Side-chain changes in a nanobody against a DNA primase

The target is a DNA primase from Eubacteriales, possibly a single domain of it: MKFTNAELTARMIFDQKNGWPFCPRCGKPLKIDPQTQRAASSNALSREVSGLYICDDCGSDEALRAFAGLPLPLEEWEQTSLINSMYK

The starting binder is a nanobody, numbered sequentially along its chain: QVQLQESGGGLVQAGGSLRLSCAASGYTSSIKVMGWYRQAPGKEREFVAAILRSGSTYYADSVKGRFTISRDNAKNTVYLQMNSLKPEDTAVYYCAALTTTEEDIFYWGQGTQVTVSS

A model of the two together, with the target as the first chain:
Amino acid sequence: MKFTNAELTARMIFDQKNGWPFCPRCGKPLKIDPQTQRAASSNALSREVSGLYICDDCGSDEALRAFAGLPLPLEEWEQTSLINSMYK
Amino acid sequence: QVQLQESGGGLVQAGGSLRLSCAASGYTSSIKVMGWYRQAPGKEREFVAAILRSGSTYYADSVKGRFTISRDNAKNTVYLQMNSLKPEDTAVYYCAALTTTEEDIFYWGQGTQVTVSS
């Protein structure tokens, strides 16, 4: 079973609002706001998912891919690919 | 708000080299990525190379190992060193810039012709 992009987006945003501290694209740690204990606004914002923080490395990769016209689709993110493969 | 001016195009024999330059002016603080596209007659425009402000680069497979993109941040200028040129590299080369926003807004130069004769 595969999740839709809308379902994946909703899960990722929900997790960040509840303090999940890892980049939803690659799993590396996010910068955390010490007062809220959630992802800090100093992280990169995803070009693929509006309002979603990703780590700086993923933000750089997204920008290069956007320039090249070769975006990495949400379903192919490392963390999403793992989730989808678990539910096959 | 961003203007891009290419230079360095011309005629060169196969196996030769050219260096393209692209100077950015205007609201250059908005630029996240600069790079090059090319379009040969009768073909779709294709990606060539890109560089971040940080210096990280990305290349199309067809130019990897032959072309090198670099930048001079003080001059807001990017360069494309093209070595081992082939006739199939003949195209109009366009400088392009992508902004820092989540929207993928591109700025384009007017293009510079590169012709590789055999």

All structures and binding changes described here are computed predictions, not measurements.

If we introduce Lys32Ser and Leu52Val, the prediction is tighter binding. In CDR1, Lys32 lies against the target's Ala63, whereas serine hydrogen-bonds to the target's Arg47. Removing a positive charge near that arginine may also help. In CDR2, the shorter valine gives up the target's Ser60 but keeps a hydrophobic contact with Leu64. The binder's Thr101 trades its backbone hydrogen bond to Arg47 for packing. Neither change can be credited alone, and the pair is carried forward as the parent.

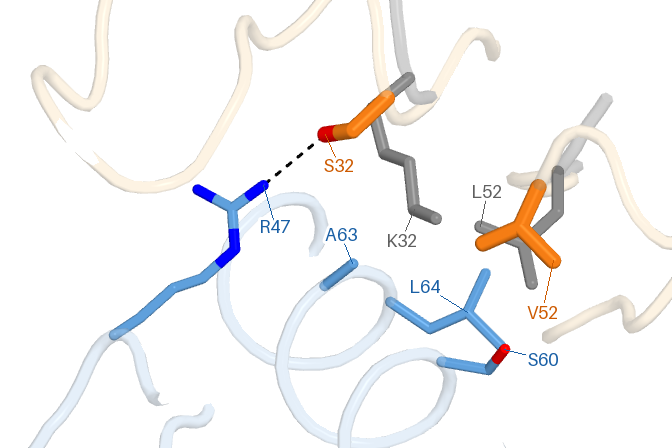
Lys32Ser and Leu52Val beside the target's Arg47, Ser60, Ala63 and Leu64, with old side chains gray, new ones orange and target residues blue. The close-ups each come from a single predicted structure, whose polar contacts are dashed; only those that persist from model to model count as bonds in the text.

With Val33Ile and Tyr58Phe, predicted affinity falls. Isoleucine in CDR1 meets the same target residues as valine, Ala63 and Phe67. Phenylalanine in CDR2 keeps the target's Leu64 and Ala68 and adds Arg65 and Leu70. However, the binder's Ser32 and Thr99 lose their hydrogen bonds to Arg47, and its Leu98 leaves the target's Ala66. The added packing apparently does not repay these losses, and the parent stays.

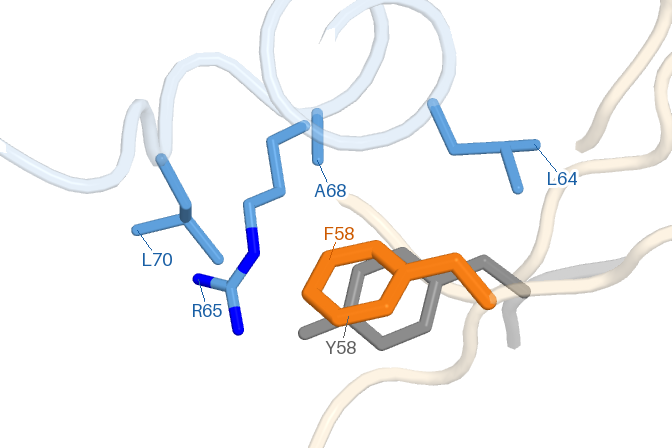
Tyr58Phe with the target's Leu64, Arg65, Ala68 and Leu70.

Gly35Leu with Asp104Tyr likely makes a far poorer binder than the parent, and no reliable complex is predicted. Gly35, at the end of CDR1, just grazes the target's Phe67, so a leucine may intrude on the ring's space. In CDR3, tyrosine cannot form the salt bridge that Asp104 makes with the target's Arg47. Either could be responsible.

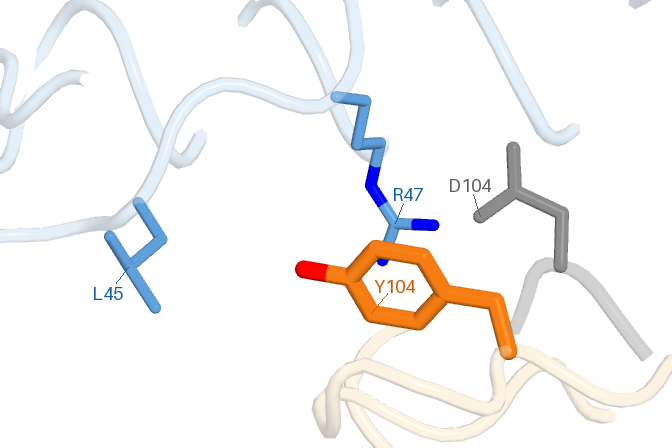
Asp104Tyr, laid onto the parent's pose, near the target's Leu45 and Arg47.

For predicted binding, Gly35Val with Thr100Trp is strongly detrimental. In the parent, Gly35 only brushes the target's Phe67, as Thr100 in CDR3 does Arg47. Both replacements add bulk, and the binder no longer settles into a dependable position. A light contact need not mean that there is room to spare.

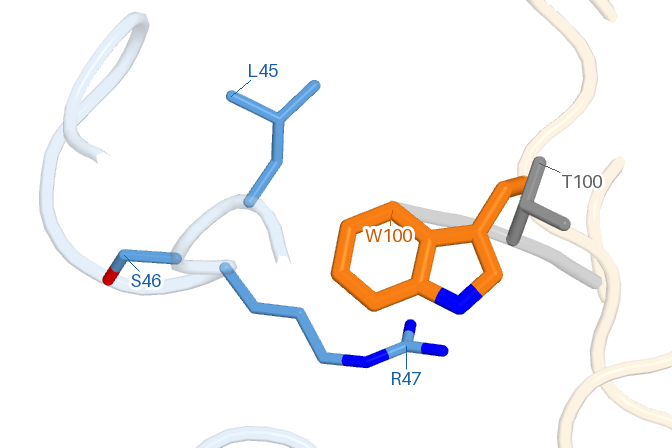
Thr100Trp, laid onto the parent's pose, near the target's Leu45, Ser46 and Arg47.

If we introduce Ser32Asp and Gly35Lys, we can expect much looser binding. Aspartate might in principle pair with the target's Arg47, the partner of Ser32, but the complex is too uncertain to tell. Lysine would put a long, charged side chain beside the target's Phe67, where burial is probably costly.

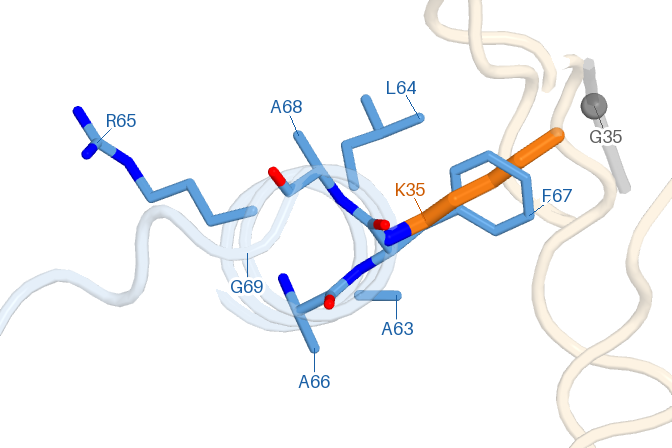
Gly35Lys, laid onto the parent's pose, beside the target's Ala63 to Gly69.

With Ser32Pro and Gly35Tyr, predicted affinity falls steeply and the binding geometry is unresolved. Proline lacks the hydroxyl that serine offers the target's Arg47, and it constrains the CDR1 backbone. Tyrosine adds a whole ring where glycine leaves space beside the target's Phe67.

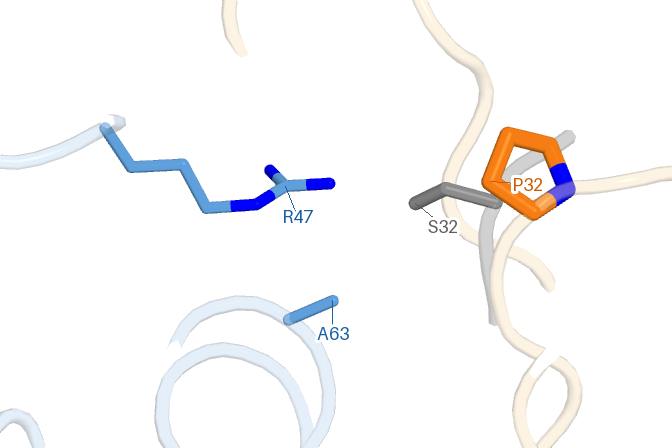
Ser32Pro, laid onto the parent's pose, near the target's Arg47 and Ala63.

Gly35Gln with Leu98Met likely gives a far weaker binder, again without a credible docked structure. Leu98 in CDR3 rests against the target's Ala66 and Phe67, and methionine is usually a mild substitute for leucine. Suspicion therefore falls more on the polar glutamine next to Phe67, although the two changes are not separated.

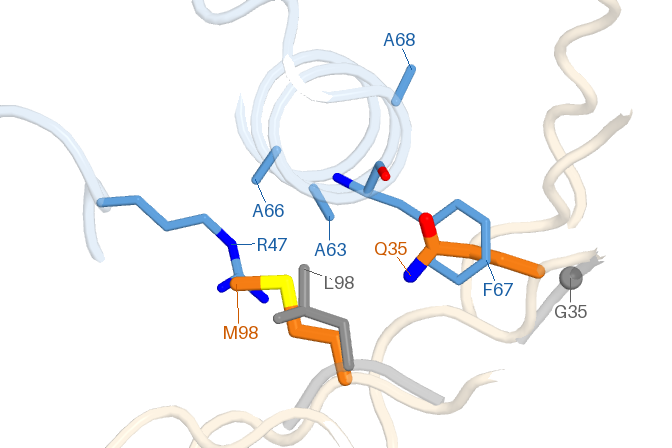
Leu98Met and Gly35Gln, laid onto the parent's pose, with the target's Arg47, Ala63, Ala66, Phe67 and Ala68.

For predicted binding, Val52Ile with Phe106Arg is about neutral. Isoleucine keeps the target's Leu64 and also reaches Ser60. Arginine in CDR3 makes no lasting contact, whereas Phe106 lies against the target's Phe67. Around the target's Arg47, the binder's Glu102 gains a backbone hydrogen bond, while Thr101 loses its packing and Asp104 its salt bridge. Neither the ring at 106 nor the salt bridge appears essential. The parent is kept.

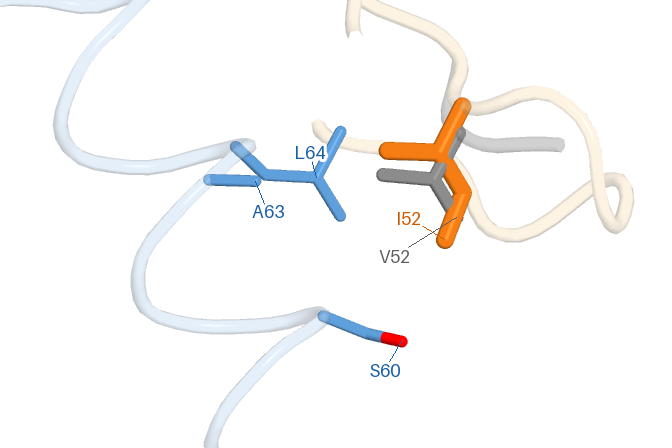
Val52Ile with the target's Ser60, Ala63 and Leu64.

If we introduce Ser56Pro and Ala97Gly, modelled binding holds steady. In CDR2, a faint contact between Ser56 and the target's Leu64 gives way to proline packing against the target's Ser60. Position 97 in CDR3 skims the target's Phe67 with or without its methyl group. These marginal adjustments are not carried forward.

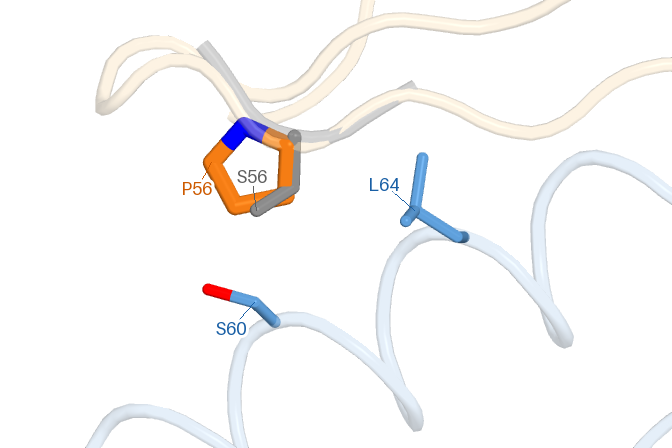
Ser56Pro with the target's Ser60 and Leu64.

With Asp104Ser and Phe106Tyr, predicted affinity stays about where it was. Serine replaces the salt bridge to the target's Arg47 with a hydrogen bond. Tyrosine keeps the contact with the target's Phe67 and hydrogen-bonds to the backbone of Ala66 and Phe67, while the binder's Thr101 slips off Arg47. Gains and losses may cancel, since new hydrogen bonds often just replace bonds to water. The parent is unchanged.

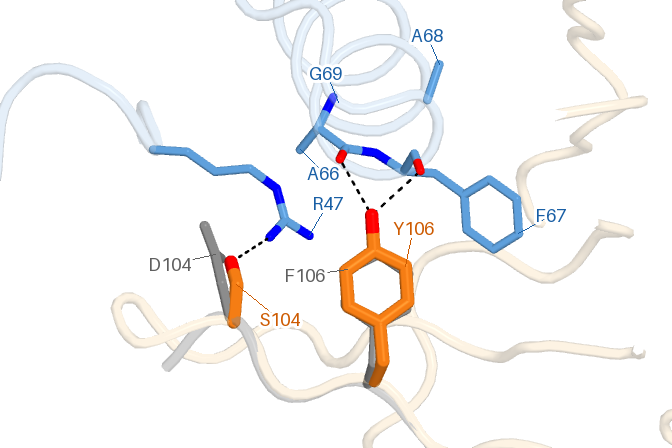
Phe106Tyr and Asp104Ser with the target's Arg47 and Ala66 to Gly69.

Leu98Trp with Phe106Ile is likely to bind far worse than the parent, and it yields no trustworthy complex. Both original residues touch the target's Phe67, and Leu98 also meets Ala66. Because position 106 has already accepted arginine and tyrosine in other pairings, crowding by the large indole at 98 is the more plausible cause.

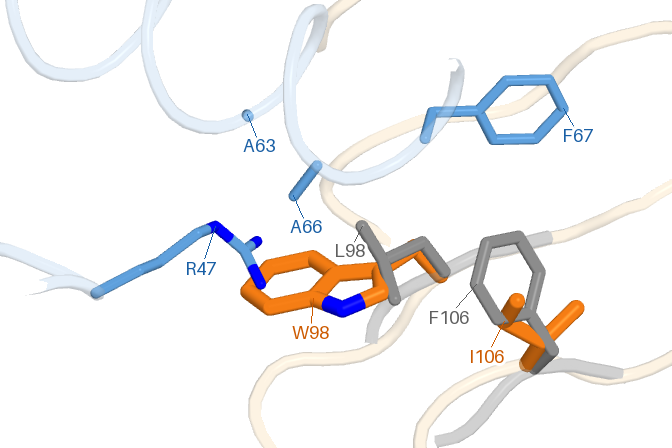
Leu98Trp and Phe106Ile, laid onto the parent's pose, with the target's Arg47, Ala63, Ala66 and Phe67.

For predicted binding, Gly35Val with Ser54Arg is highly detrimental. Ser54 in CDR2 is only just in contact with the target's Ser60. An arginine there could conceivably reach the target's Asp56 or Asp57, but no firm binding mode emerges to support this. Valine at 35 has now fared badly with different partners, which suggests crowding at the target's Phe67.

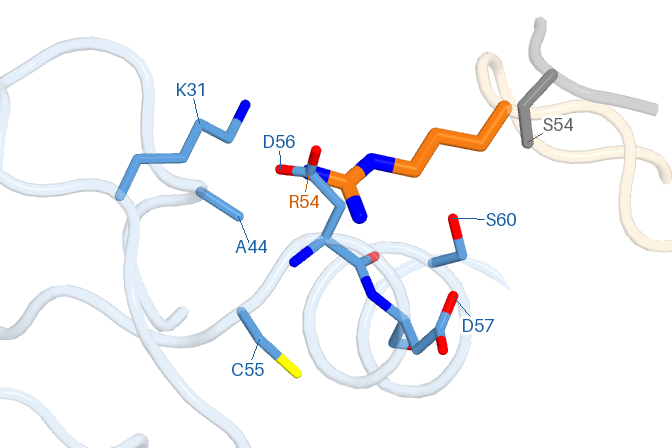
Ser54Arg, laid onto the parent's pose, near the target's Ala44, Asp56, Asp57 and Ser60.

If we introduce Glu103Pro and Phe106Met, the prediction is tighter binding. Glu103 in CDR3 has no stable partner, whereas proline nestles against the target's Leu45 and Arg47 and makes a backbone hydrogen bond to Arg47. Its ring may also help fix the loop's shape. Methionine touches the target's Phe67 more lightly than phenylalanine does.

Elsewhere, the binder's Ser32 moves its hydrogen bond from the target's Arg47 to Ser60, Val33 gains Leu64, and Leu98 gains Ala63. The binder's Tyr58 lets go of Leu64, and Thr101 of Arg47. The contacts point toward proline, but its effect is not isolated, and both changes enter the new parent.

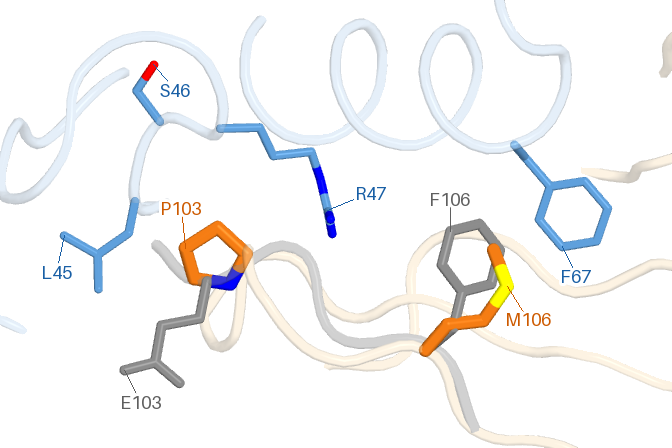
Glu103Pro and Phe106Met, with the old binder laid onto the new pose, beside the target's Leu45, Ser46, Arg47 and Phe67.

With Tyr58Trp and Leu98Tyr, predicted affinity drops sharply. Tryptophan adds the target's Leu64 and Arg65 to the existing contacts with Ala68 and Leu70. Tyrosine at 98 meets the same target residues as leucine: Arg47, Ala63, Ala66 and Phe67. Yet the binder's Ser32 loses its hydrogen bond to Ser60, and Thr100 parts from the target's Gly59. The larger rings may prop the surfaces apart, though the contacts hardly explain so large a drop.

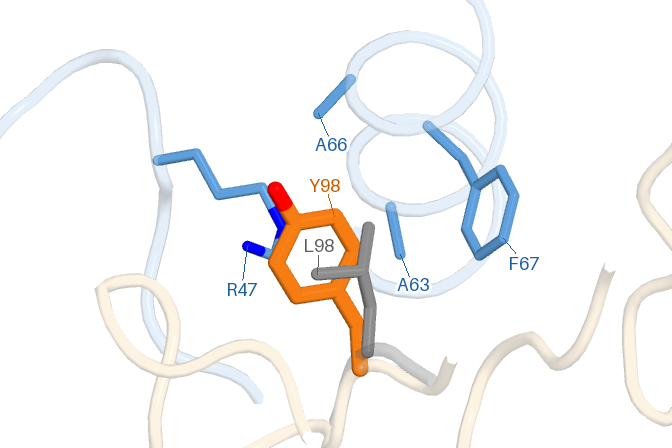
Leu98Tyr with the target's Arg47, Ala63, Ala66 and Phe67.

Ala50Met with Ala97Trp likely makes a far poorer binder, whose placement on the target is uncertain. Ala50 in CDR2 sits against the target's Phe67, and Ala97 lies at the margin of that ring. Methionine may fill space the ring needs, while tryptophan may disturb the base of CDR3.

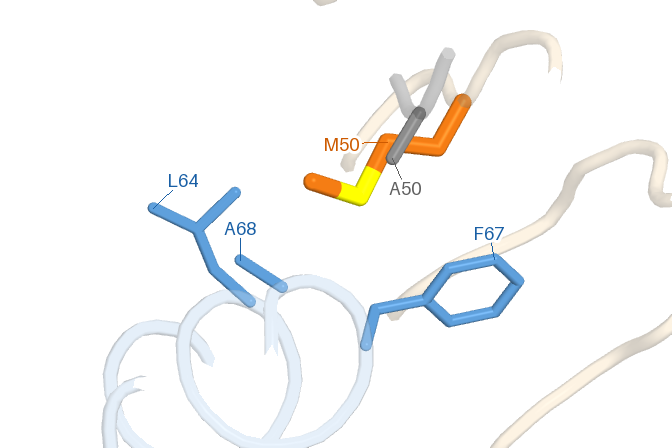
Ala50Met with the target's Leu64, Phe67 and Ala68.

For predicted binding, Gly35Pro with Pro103Glu is strongly detrimental, leaving no convincing complex. The reversion removes the proline that fits against the target's Leu45 and Arg47. Earlier designs dock with glutamate there, however, so proline at 35 is the likelier culprit. It could distort the strand that runs beside the target's Phe67.

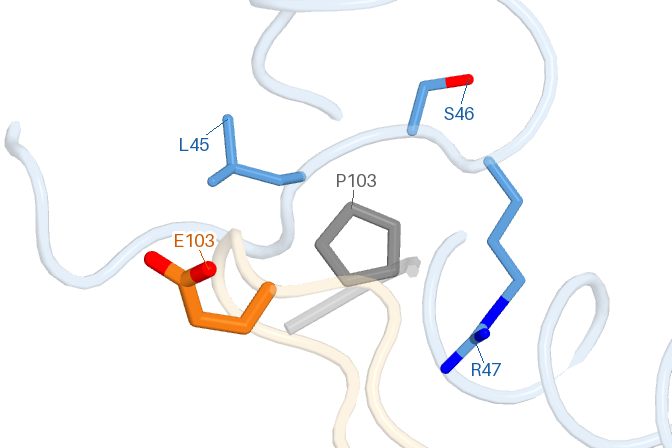
Pro103Glu, laid onto the parent's pose, near the target's Leu45, Ser46 and Arg47.

If we introduce Thr100Arg and Thr101Asp, we can expect looser binding. In the parent, Thr100 fits against the target's Ala44 and Gly59, and its backbone hydrogen-bonds to that of Leu45. Arginine loses all this and merely grazes the like-charged Arg47. Aspartate loses the slight contacts of Thr101 with the target's Asn43 and Leu45.

The binder's Ser32 returns from Ser60 to Arg47, Val33 leaves Leu64, and Leu98 leaves Ala63, although Val52 picks up Ser60 and Tyr58 regains Leu64. The interface seems to slide back toward its earlier arrangement, and the parent stays.

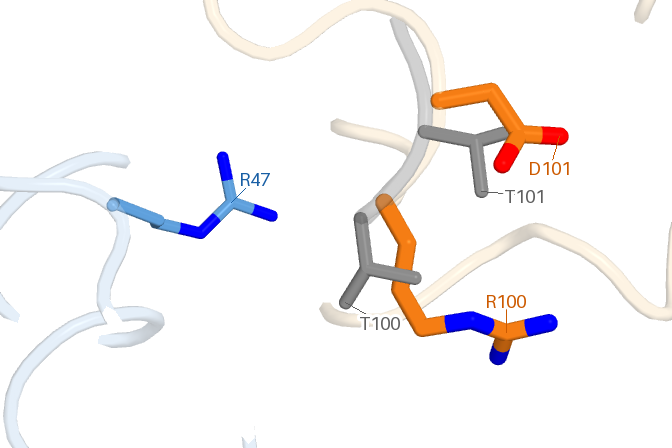
Thr100Arg and Thr101Asp, with the old binder laid onto the new pose, near the target's Arg47.

With Ser32Tyr and Ala96Asn, predicted affinity falls a long way and no well-defined complex remains. Tyrosine is probably too long to reproduce the hydrogen bond from Ser32 to the target's Ser60. Asparagine, at the base of CDR3, puts a polar amide where alanine's methyl group meets the target's Phe67.

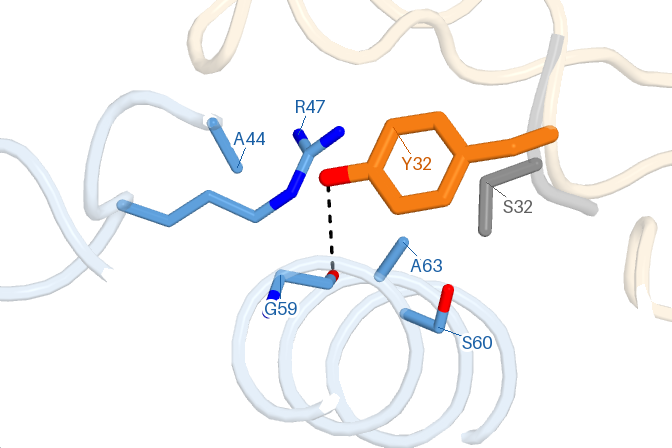
Ser32Tyr with the target's Ala44, Arg47, Gly59, Ser60 and Ala63.

The best design overall carries Lys32Ser, Leu52Val, Glu103Pro and Phe106Met. It is predicted to bind far better than the starting nanobody, with moderate confidence in the modelled interface.

Its sequence is: QVQLQESGGGLVQAGGSLRLSCAASGYTSSISVMGWYRQAPGKEREFVAAIVRSGSTYYADSVKGRFTISRDNAKNTVYLQMNSLKPEDTAVYYCAALTTTEPDIMYWGQGTQVTVSS

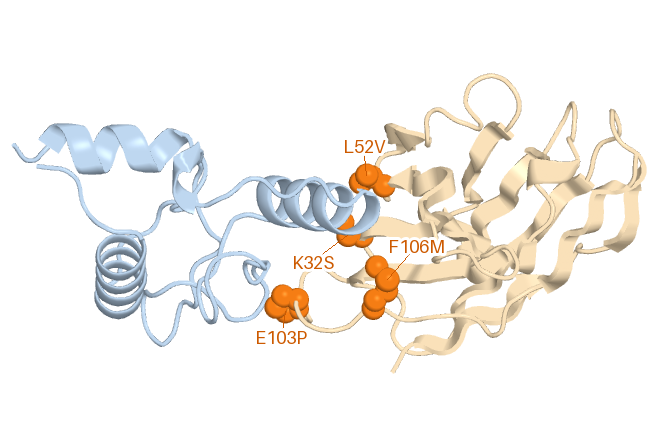
The final complex, with the target pale blue, the binder pale orange and the side chains that differ from the start as orange spheres.

The predictions favor a binder that encloses the target's Phe67 without crowding it. The binder's Val33, Ala50, Ala96 and Leu98 provide small to medium hydrophobic side chains, and framework Tyr37 and Phe47 provide rings, with Tyr37 also hydrogen-bonding to the backbone of Phe67. Val52 covers the target's Leu64, Tyr58 covers Ala68 and Leu70, and a small, polar Ser32 bonds to Ser60.

At the target's loop from Ala44 to Arg47, the predictions favor close fit and backbone hydrogen bonds, supplied by the binder's Thr99, Thr100 and Pro103. The salt bridge from Asp104 seems dispensable, and position 106 is fairly tolerant.

Gly35 is best left alone, since every design that replaces it is predicted to bind far worse, albeit always alongside a second change. With the same caveat, the predictions disfavor large rings at 32 and 98, added bulk at 50, 97 and 100, and an amide at 96. Wider contact at 58 brings no predicted gain in designs that also lose hydrogen bonds elsewhere.